A lysine on a loop of the target lay at the centre of this site, with both chains of an antibody Fv gathered around it. The target was the DNA binding protein VP5 from Gokushovirinae environmental samples, or possibly one domain of it. Every structure and binding effect described here was predicted by computation, and none was measured.

Target sequence: MAKFVICSVMDNAVAAFMQPFFAKSVGEARRSFRDAVGDPKMEFNKHPEDYHLYQFGTWDDIGRFDLLAEPEKLASATDYSDVT

Starting Fv: VH: QVQLVQSGAEVKKPGASVKVSCKASGYTFTDHTISWVRQAPGQGIEWMGWIVPQYGRTNYAQKVQGRVTMTTDRSTSTAYMDLRSLRSDDTAVYYCARDGYDLNNFGSDHYAMEVWGQGTTVTVSS VL: DVVMTQSPLSLPVTLGQPASISCRSSQSFDKKSGGRFLNWFQQRPGQSPRRLIYKVSHRASGVPDRFSGSGSGTDFTLKISRVEAEDVGFYYCMQEFNIPYTFGGGTKVEIK

Modelled complex:
């Protein structure tokens, strides 16, 4: 049985979450988000004040969702921004 | 399967312009950045710029700044590179390439796939 | 602009032997944001380039495990553990850390 974390990025400029994605762990989700903040092609890089990573719960490969009562913020793009 | 199919070869005179197309298929067009590069005969590869189809945002290499415009048509999943005021040193094979990084799902290695078009030869001669 | 310097420019190799290609950048890629955007591309004769390695050491899909990448800071290496006939062609490093994106000058791998 494989278990995944359900994540998405909040875009405060439009007050909506982006398309959700799965990660193997919270740590991998944070690392992927950190890498994306460093990529000049990403809006996260240009406007880090608007983007925040959240976890919604877990999903497993037998189809079971285990959602958090409320989404949990894992990081803000400003945590990784190189802009001073 | 992901494919980028480019328009055919062009022969141009100095001072003219060329518009190369790059038709994408096999993926959601707005999920990935398209880069344009060129390779002059017998030489290395030079990056010209990129366009983010989801946002229409572009960035151009300074060497071609002012002479290049990159656009997309989301309804046909096609990227375009328009190079104006052509010179003989613009003779090259022009490639479009999709970034392997998914702008909306950046957490998985399968989104690191890289795909190049077949190339478009542009010859500028008087 | 970040200058990417490859060596050697030409690399004749005996079949089945290892090959090593070096790439040095004029700036370090060690940043707080973790952007390790060093890539390696292969261009076989008459073909479009294809990505072999991304993020310094990650093999792209379909790339044989005889290809490996390593490095940090300013110094990066592509290794082919056992060269095969299909590995003939040009190899380029490329940085995506700073705009403009820049390529190394290329290394021609050929069978001697």
């Amino acid at each position: 049985m494989a278990k995944f974390v359900i994540c998405s990025v909040m875009d405060n400029a439009v007050a909506a979450f982006m398309q959700p994605f799965f990660a193997k762990s919270v740590g991998e989700a944070r690392r992927s988000f950190r890498d994306a903040v460093g990529d000049p092609k990403m809006e996260f890089n240009k406007h880090p004040e608007d983007y925040h990573l959240y976890q919604f719960g877990t999903w497993d490969d037998i189809g079971r969702f285990d959602l958090l009562a409320e989404p949990e913020k894992l990081a803000s793009a400003t945590d990784y921004s190189d802009v001073t | 399967q992901v494919q980028l199919v480019q328009s055919g070869a062009e022969v141009k005179k100095p001072g003219a312009s060329v518009k190369v197309s790059c038709k994408a298929s096999g993926y959601t067009f707005t999920d990935h950045t398209i880069s344009w590069v060129r390779q002059a005969p017998g030489q290395g590869i030079e990056w010209m710029g990129w366009i983010v189809p989801q946002y229409g945002r572009t960035n151009y290499a300074q060497k071609v700044q002012g002479r290049v415009t990159m656009t997309t048509d989301r309804s046909t999943s096609t990227a375009y590179m328009d190079l104006r005021s052509l010179r003989s040193d613009d003779t090259a094979v022009y490639y479009c390439a999709r970034d392997g990084y998914d702008l909306n799902n950046f957490g998985s290695d399968h989104y690191a796939m890289e795909v190049w078009g077949q190339g478009t030869t542009v010859t500028v001669s008087s | 602009d970040v200058v990417m310097t490859q060596s050697p420019l030409s690399l004749p190799v005996t079949l089945g032997q290892p090959a090593s290609i070096s790439c040095r950048s004029s700036q370090s890629f060690d940043k707080k944001s973790g952007g390790r955007f060093l890539n390696w591309f292969q261009q076989r004769p008459g073909q479009s380039p294809r990505r072999l390695i991304y993020k310094v050491s990650h093999r792209a899909s379909g790339v044989p495990d005889r290809f490996s990448g390593s490095g940090s800071g300013t110094d990066f290496t592509l290794k082919i553990s056992r060269v095969e006939a299909e590995d003939v062609g040009f190899y380029y490093c490329m940085q995506e850390f700073n705009i403009p994106y820049t390529f190394g000058g290329g290394t021609k791998v050929e069978i001697k």

Numbering runs sequentially along each chain. Binder residues carry the prefix VH or VL, and unprefixed residues belong to the target.

At the start, that lysine, K41, lay against VH T33 and VH W50, formed salt bridges with VH D99 and VL E96, and hydrogen-bonded to VL Y101. VH R57 held its backbone and paired with E43. Nearby, VH F106 covered a largely hydrophobic patch formed by V9, F21, S32, F33, A36 and F44. Each mutant was made from, and compared with, the best design so far, termed the incumbent.

VH Y101R + VH F106P + VH G107L, all in CDR-H3, gave a predicted gain and became the incumbent. The arginine gave up the tyrosine's hydrogen bond to the A36 backbone but stayed against A36 and M42 and added a salt bridge with D39. Proline retained only F21 and F44 of the hydrophobic patch, while leucine reached F21, A23 and E28, where glycine had merely grazed S32. Better charge pairing and redistributed packing may both have contributed.

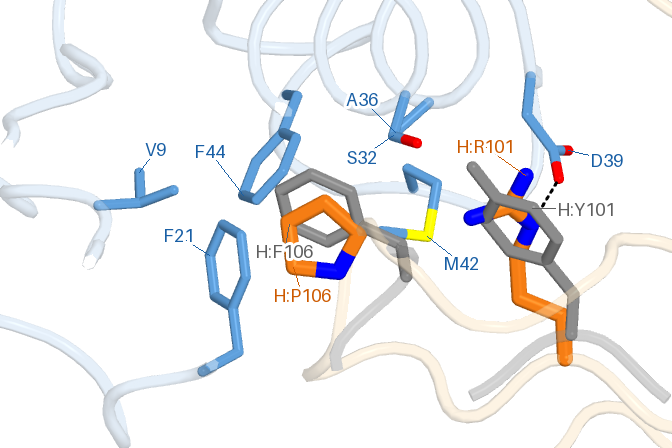
VH F106P and VH Y101R are shown near F21, D39 and F44, with old side chains gray, new ones orange and target residues blue. Each close-up shows one of several predicted models, with close polar atoms joined by dashes; some don't hold up in repeat predictions, and the text doesn't count them.

VH R57Q + VH H110S + VL G35L + VL Y101E produced a large predicted loss. The Fv could no longer be placed reliably, so its new contacts were unknown. Glutamine in CDR-H2 lacked the charge that had paired with E43, and the swaps in CDR-H3 and CDR-L3 removed rings that had met D35 and K41. VL G35, in CDR-L1, had made no stable contact.

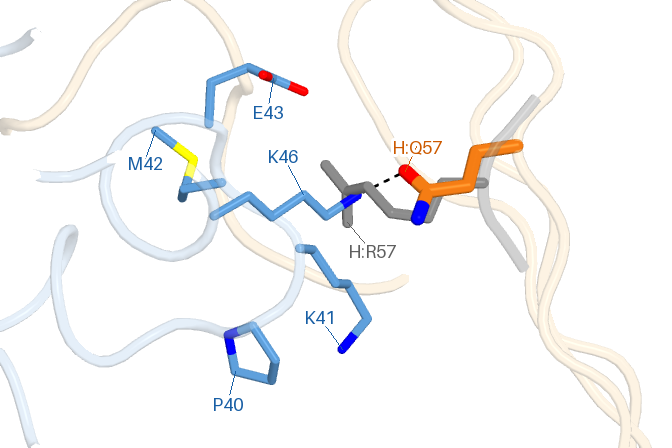
VH R57Q is shown with K41, E43 and K46.

VH V52E + VH R101P + VL S33L + VL Y101K was predicted to weaken binding sharply, leaving no dependable model of the complex. Proline could not preserve the salt bridge with D39. Both VH V52 in CDR-H2 and VL Y101 had touched K41, and a lysine at the latter position plausibly repelled it. VL S33 had lacked a consistent partner.

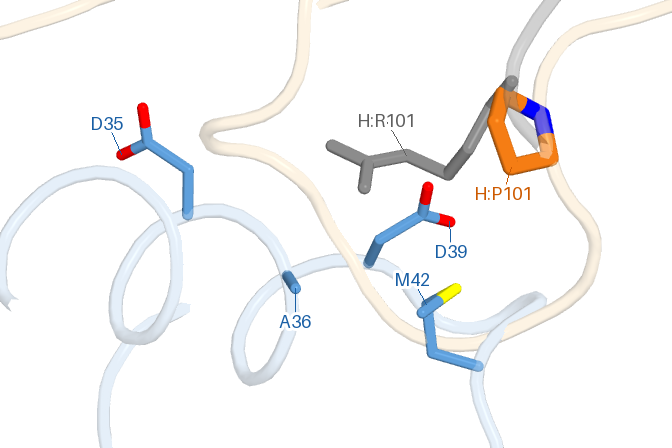
VH R101P, overlaid on the incumbent's pose, is shown with D35, D39 and M42.

For VH R57N + VH L103V + VL G34Y, the result was a predicted loss. The short asparagine lost the E43 salt bridge and the hydrogen bonds to the P40 and K41 backbone. In CDR-H3, valine only brushed M42, whereas leucine had rested against both K41 and M42. Faint contacts from the CDR-L1 tyrosine to R34, D35 and Y80, and a regained salt bridge between VL E96 and K41, apparently could not compensate.

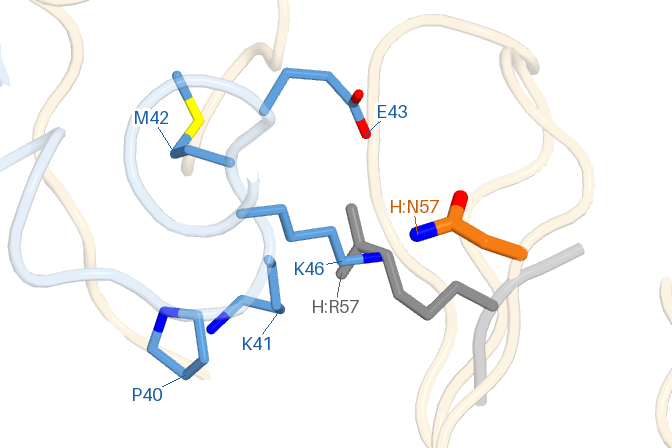
VH R57N is shown beside P40, K41, E43 and K46.

VH W50L + VH R57Y + VL G35N brought a steep predicted loss, and the binding geometry became uncertain. In CDR-H2, the tryptophan had offered a broad face to P40 and K41, and the arginine had paired with E43. A smaller leucine and an uncharged tyrosine were probably poor substitutes.

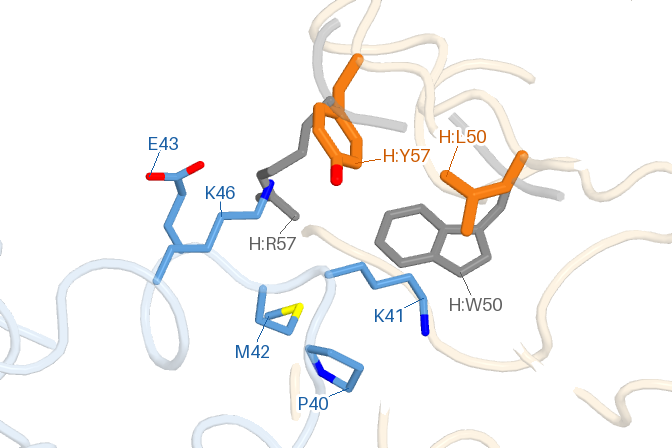
VH R57Y and VH W50L are shown with P40, K41 and E43.

With VH R101K + VH L107K + VL Y101S, predicted binding fell greatly, and no orientation was well supported. The first swap preserved the charge facing D39, but the second put a charge where leucine had met F21 and A23, which may have been costly despite the nearby E28. Serine was probably too short to inherit the tyrosine's hydrogen bond to K41.

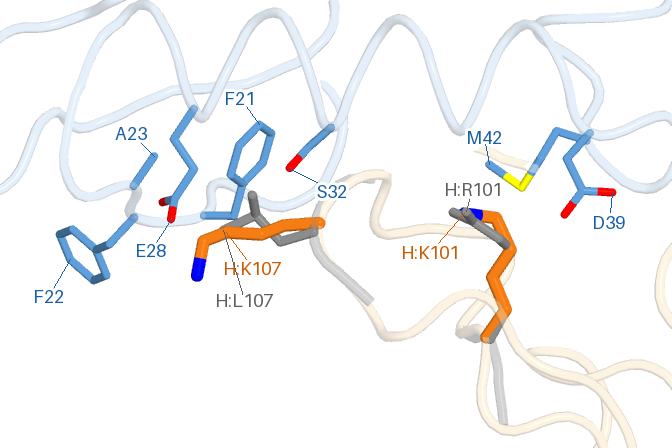
VH L107K and VH R101K are shown with F21, A23, E28 and D39.

VH R57L + VH L103K also gave a large predicted loss, without a trustworthy structure. Leucine could supply neither the arginine's hydrogen bonds nor its salt bridge, and the new lysine put a positive charge where a nonpolar side chain had touched K41 and M42.

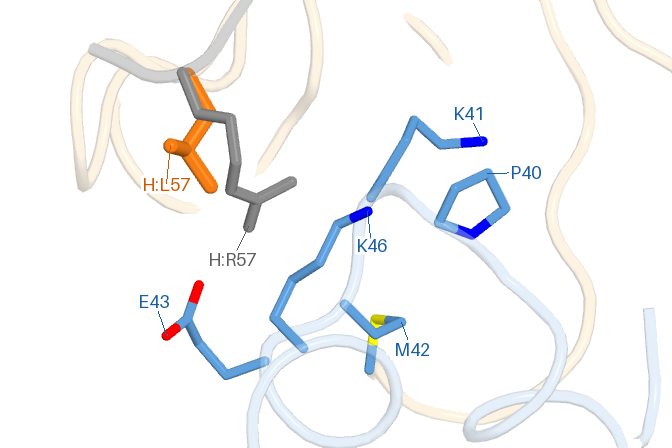
VH R57L is superimposed on the incumbent's pose near K41, E43 and K46.

VH Y55S + VH D99N + VH P106V + VL Y101F was predicted to weaken binding severely. Its placement was unresolved, but two swaps had removed polar partners of K41: the CDR-H3 carboxylate and the CDR-L3 hydroxyl. The others altered the CDR-H2 contact with E43 and the residue facing F21 and F44, so no single cause could be assigned.

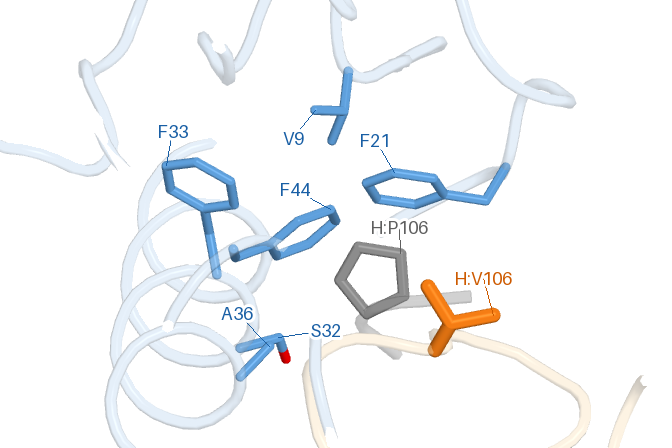
VH P106V is laid onto the incumbent's pose beside F21, F33 and F44.

VH H110R + VH Y111Q + VL G34K + VL I99E was predicted to strengthen binding, and all four swaps were carried forward. Where the CDR-H3 histidine had rested on D35, arginine hydrogen-bonded to the backbone of D35 and G38 and lay against D39. A long, positive hydrogen-bond donor seemed well suited to this acidic stretch, although it was not tested alone. VL Y101 also gained packing against K41. VH Q111 and VL K34 found no stable partner, and VL E99, like the isoleucine before it, only skimmed P40.

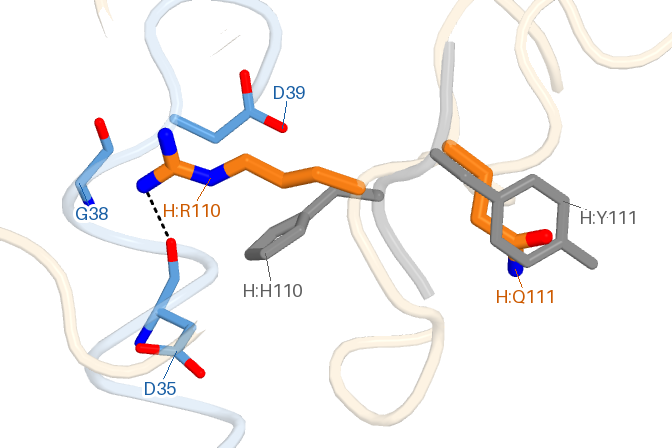
VH H110R and VH Y111Q are shown with D35, G38 and D39.

VH R101K + VH R110Q led to a predicted loss. Lysine kept the charge but not the D39 salt bridge, and glutamine lost the backbone hydrogen bonds to D35 and G38. K41 also lost its contacts with VH D99 and VH L103 and its packing with VL Y101, although VH P106 and VH L107 now reached S32. The arginines may therefore have helped seat the wider interface.

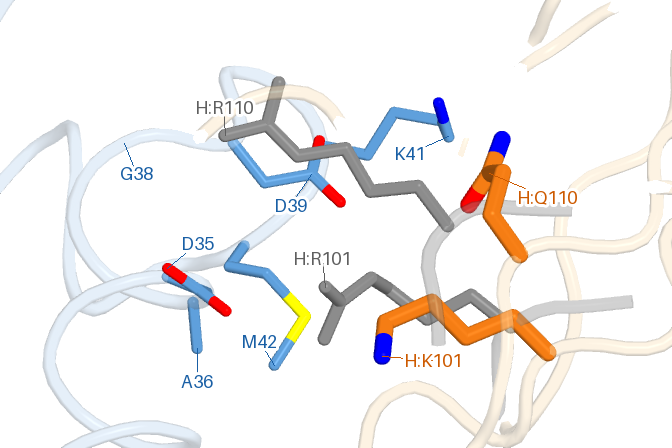
VH R101K and VH R110Q are shown near D35, D39 and K41.

The outcome of VH T33S + VL E99R was a large predicted loss, with no convincing docked arrangement. Serine removed a methyl group from the CDR-H1 residue that had touched K41. The CDR-L3 swap reversed a charge beside P40, possibly making the surroundings of K41 too positive.

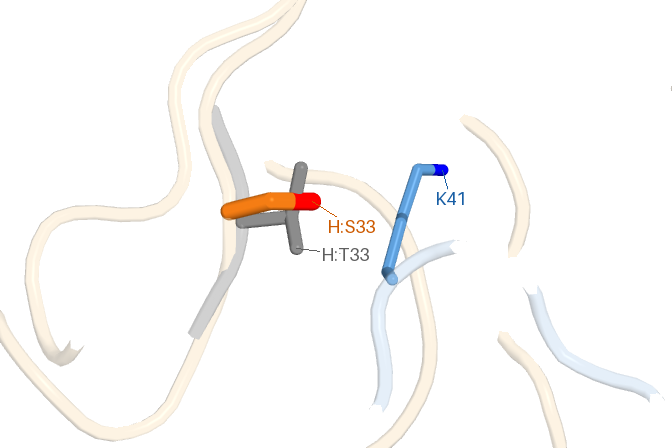
VH T33S is shown with K41.

VH R57D + VH L103F was predicted to weaken binding greatly. Aspartate formed a salt bridge with K46, but it faced the like charge of E43 and lost the hydrogen bond to the K41 backbone, evidently a poor exchange. Phenylalanine kept the leucine's partners, K41 and M42, while contacts elsewhere lapsed between VH L107 and E28 and in the packing of VL Y101 against K41.

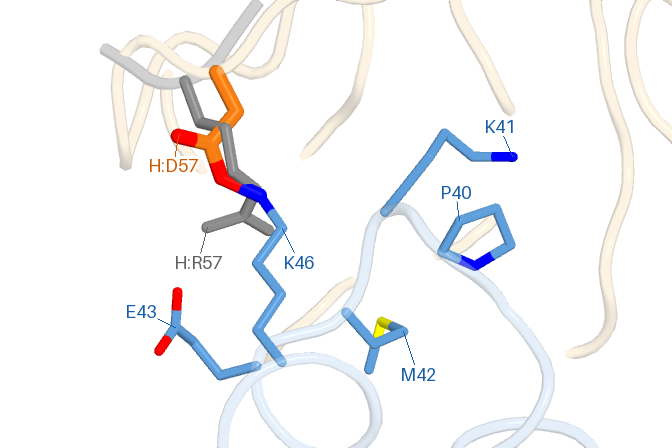
VH R57D is shown with K41, E43 and K46.

VH T33K + VH D99N caused a heavy predicted loss and left the complex ill-defined. Together, the swaps introduced a positive charge next to K41 and removed the negative one that had paired with it, a combination likely to disfavor enclosing the lysine.

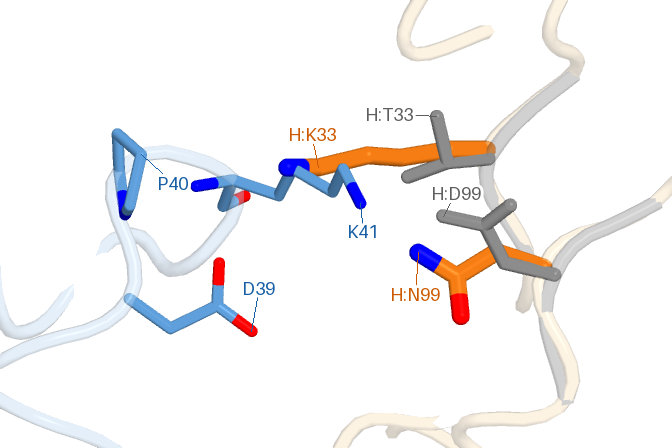
VH T33K and VH D99N are overlaid on the incumbent's pose with D39, P40 and K41.

For VH V52D + VH R57Y + VH R110N + VL K34R, the predicted loss was again large, and the Fv had no credible position. The arginines that had engaged E43 and the backbone around D35 and K41 were both gone. Aspartate also replaced a nonpolar neighbor of K41, while the CDR-L1 swap kept its charge at a position with no lasting contact.

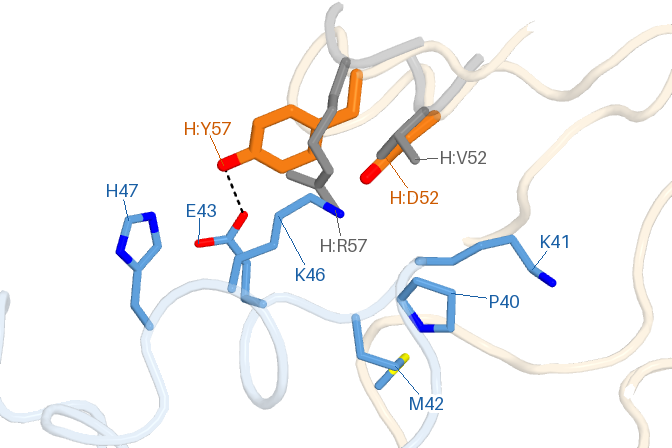
VH R57Y and VH V52D are shown with K41, E43 and K46.

VH D99Q + VH P106I + VH R110K + VL Y101F gave a pronounced predicted loss. Isoleucine covered more of the hydrophobic patch than proline had, adding S32, F33 and A36, and VL S33 and VL K34 picked up D82. However, glutamine lost the K41 salt bridge, phenylalanine lost the K41 hydrogen bond and lay against P40 instead, and VH K110 held no steady contact. VH V52 and VH L103 also disengaged. The added contacts seemingly could not offset the loosened grip on the K41 loop.

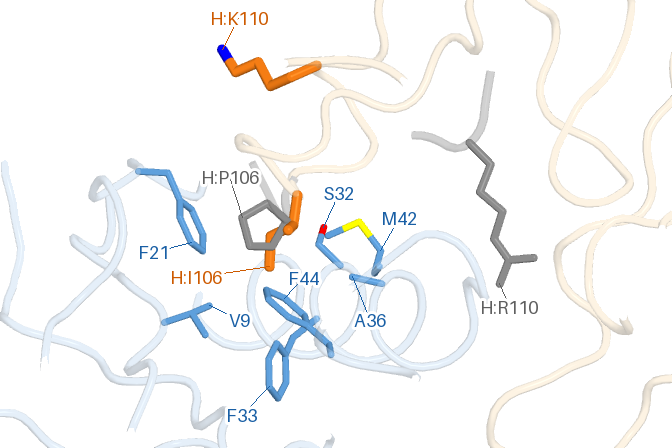
VH P106I and VH R110K are shown with F21, F33, A36 and F44.

VH R101N + VH L103F was predicted to weaken binding substantially. Asparagine reduced the D39 salt bridge to a hydrogen bond and no longer reached A36 or M42. VH R110 took over the pairing with D39 but released the G38 backbone. Phenylalanine again kept K41 and M42, and again VL Y101 lost its packing against K41, suggesting that the larger ring may have disturbed this region.

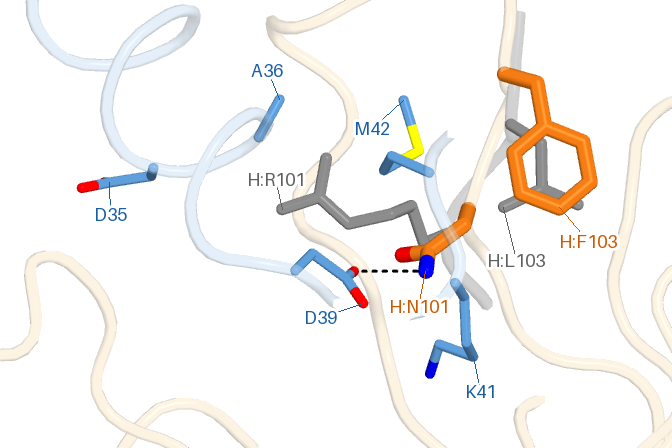
VH R101N and VH L103F are shown with D39, K41 and M42.

VH Y55V + VL R36I yielded a predicted gain and became the incumbent. In CDR-H2, valine touched E43 as tyrosine had, and in CDR-L1 neither arginine nor isoleucine made a persistent contact. The visible change was at VL K34, which now hydrogen-bonded to S32 and lay against S32 and D35. The benefit may have been indirect, through a repositioning of CDR-L1.

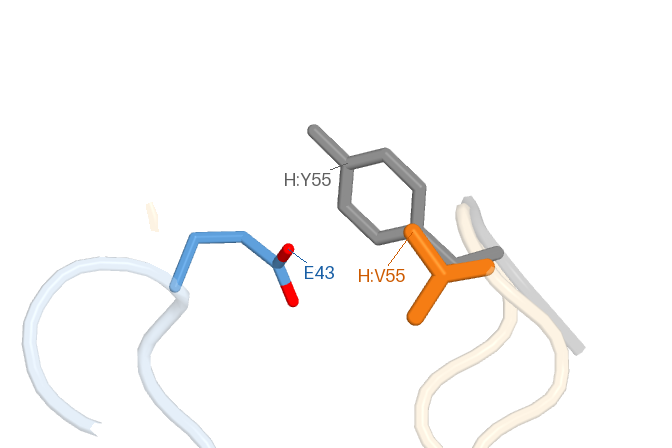
VH Y55V is shown with E43.

VH H32Y + VL N98P was predicted to weaken binding. Neither position, in CDR-H1 or CDR-L3, engaged the target steadily before or after the swaps, so the contacts did not explain the result.

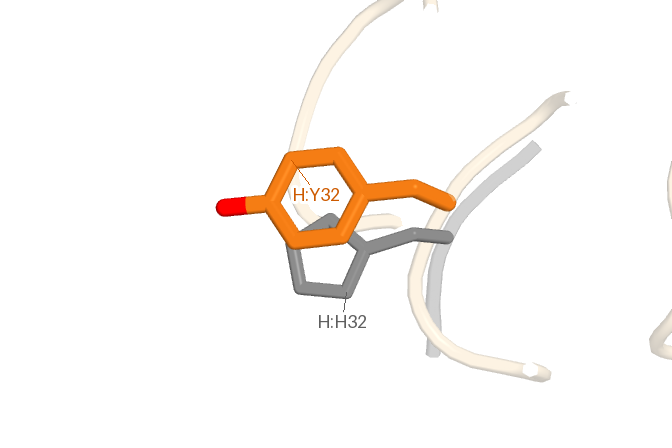
VH H32Y is shown, with no target residue close enough to be drawn.

The best design overall thus carried VH Y55V + VH Y101R + VH F106P + VH G107L + VH H110R + VH Y111Q + VL G34K + VL R36I + VL I99E. It showed a large predicted gain over the start, and its interface was modelled with confidence. In that model, both VH R101 and VH R110 formed salt bridges with D35.

Final Fv: VH: QVQLVQSGAEVKKPGASVKVSCKASGYTFTDHTISWVRQAPGQGIEWMGWIVPQVGRTNYAQKVQGRVTMTTDRSTSTAYMDLRSLRSDDTAVYYCARDGRDLNNPLSDRQAMEVWGQGTTVTVSS VL: DVVMTQSPLSLPVTLGQPASISCRSSQSFDKKSKGIFLNWFQQRPGQSPRRLIYKVSHRASGVPDRFSGSGSGTDFTLKISRVEAEDVGFYYCMQEFNEPYTFGGGTKVEIK

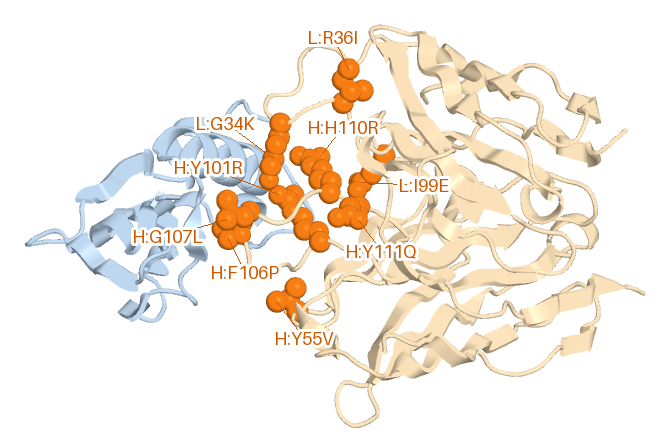
The whole final complex is shown with the target pale blue, the binder pale orange and side chains that differ from the start as orange spheres.

The predictions favored a binder that enclosed K41, with a carboxylate at VH 99, a tyrosine hydroxyl at VL 101, and uncharged packing from VH T33, VH W50, VH V52 and VH L103. They favored arginine at VH 57 for E43 and the adjoining loop backbone, and at VH 101 and VH 110 for the acidic pair D35 and D39. The surface around F21, A23 and F44 was suited by proline at VH 106 and leucine at VH 107. At the edges, valine at VH 55 sufficed against E43, and lysine at VL 34 could reach S32 and D35.

The changes to avoid, by the same predictions, were adding positive charge around K41, removing its polar partners, placing an acid opposite E43, and replacing the three arginines, even with lysine at VH 101 or VH 110. Because every mutant combined swaps, these preferences remained inferences from groups of changes.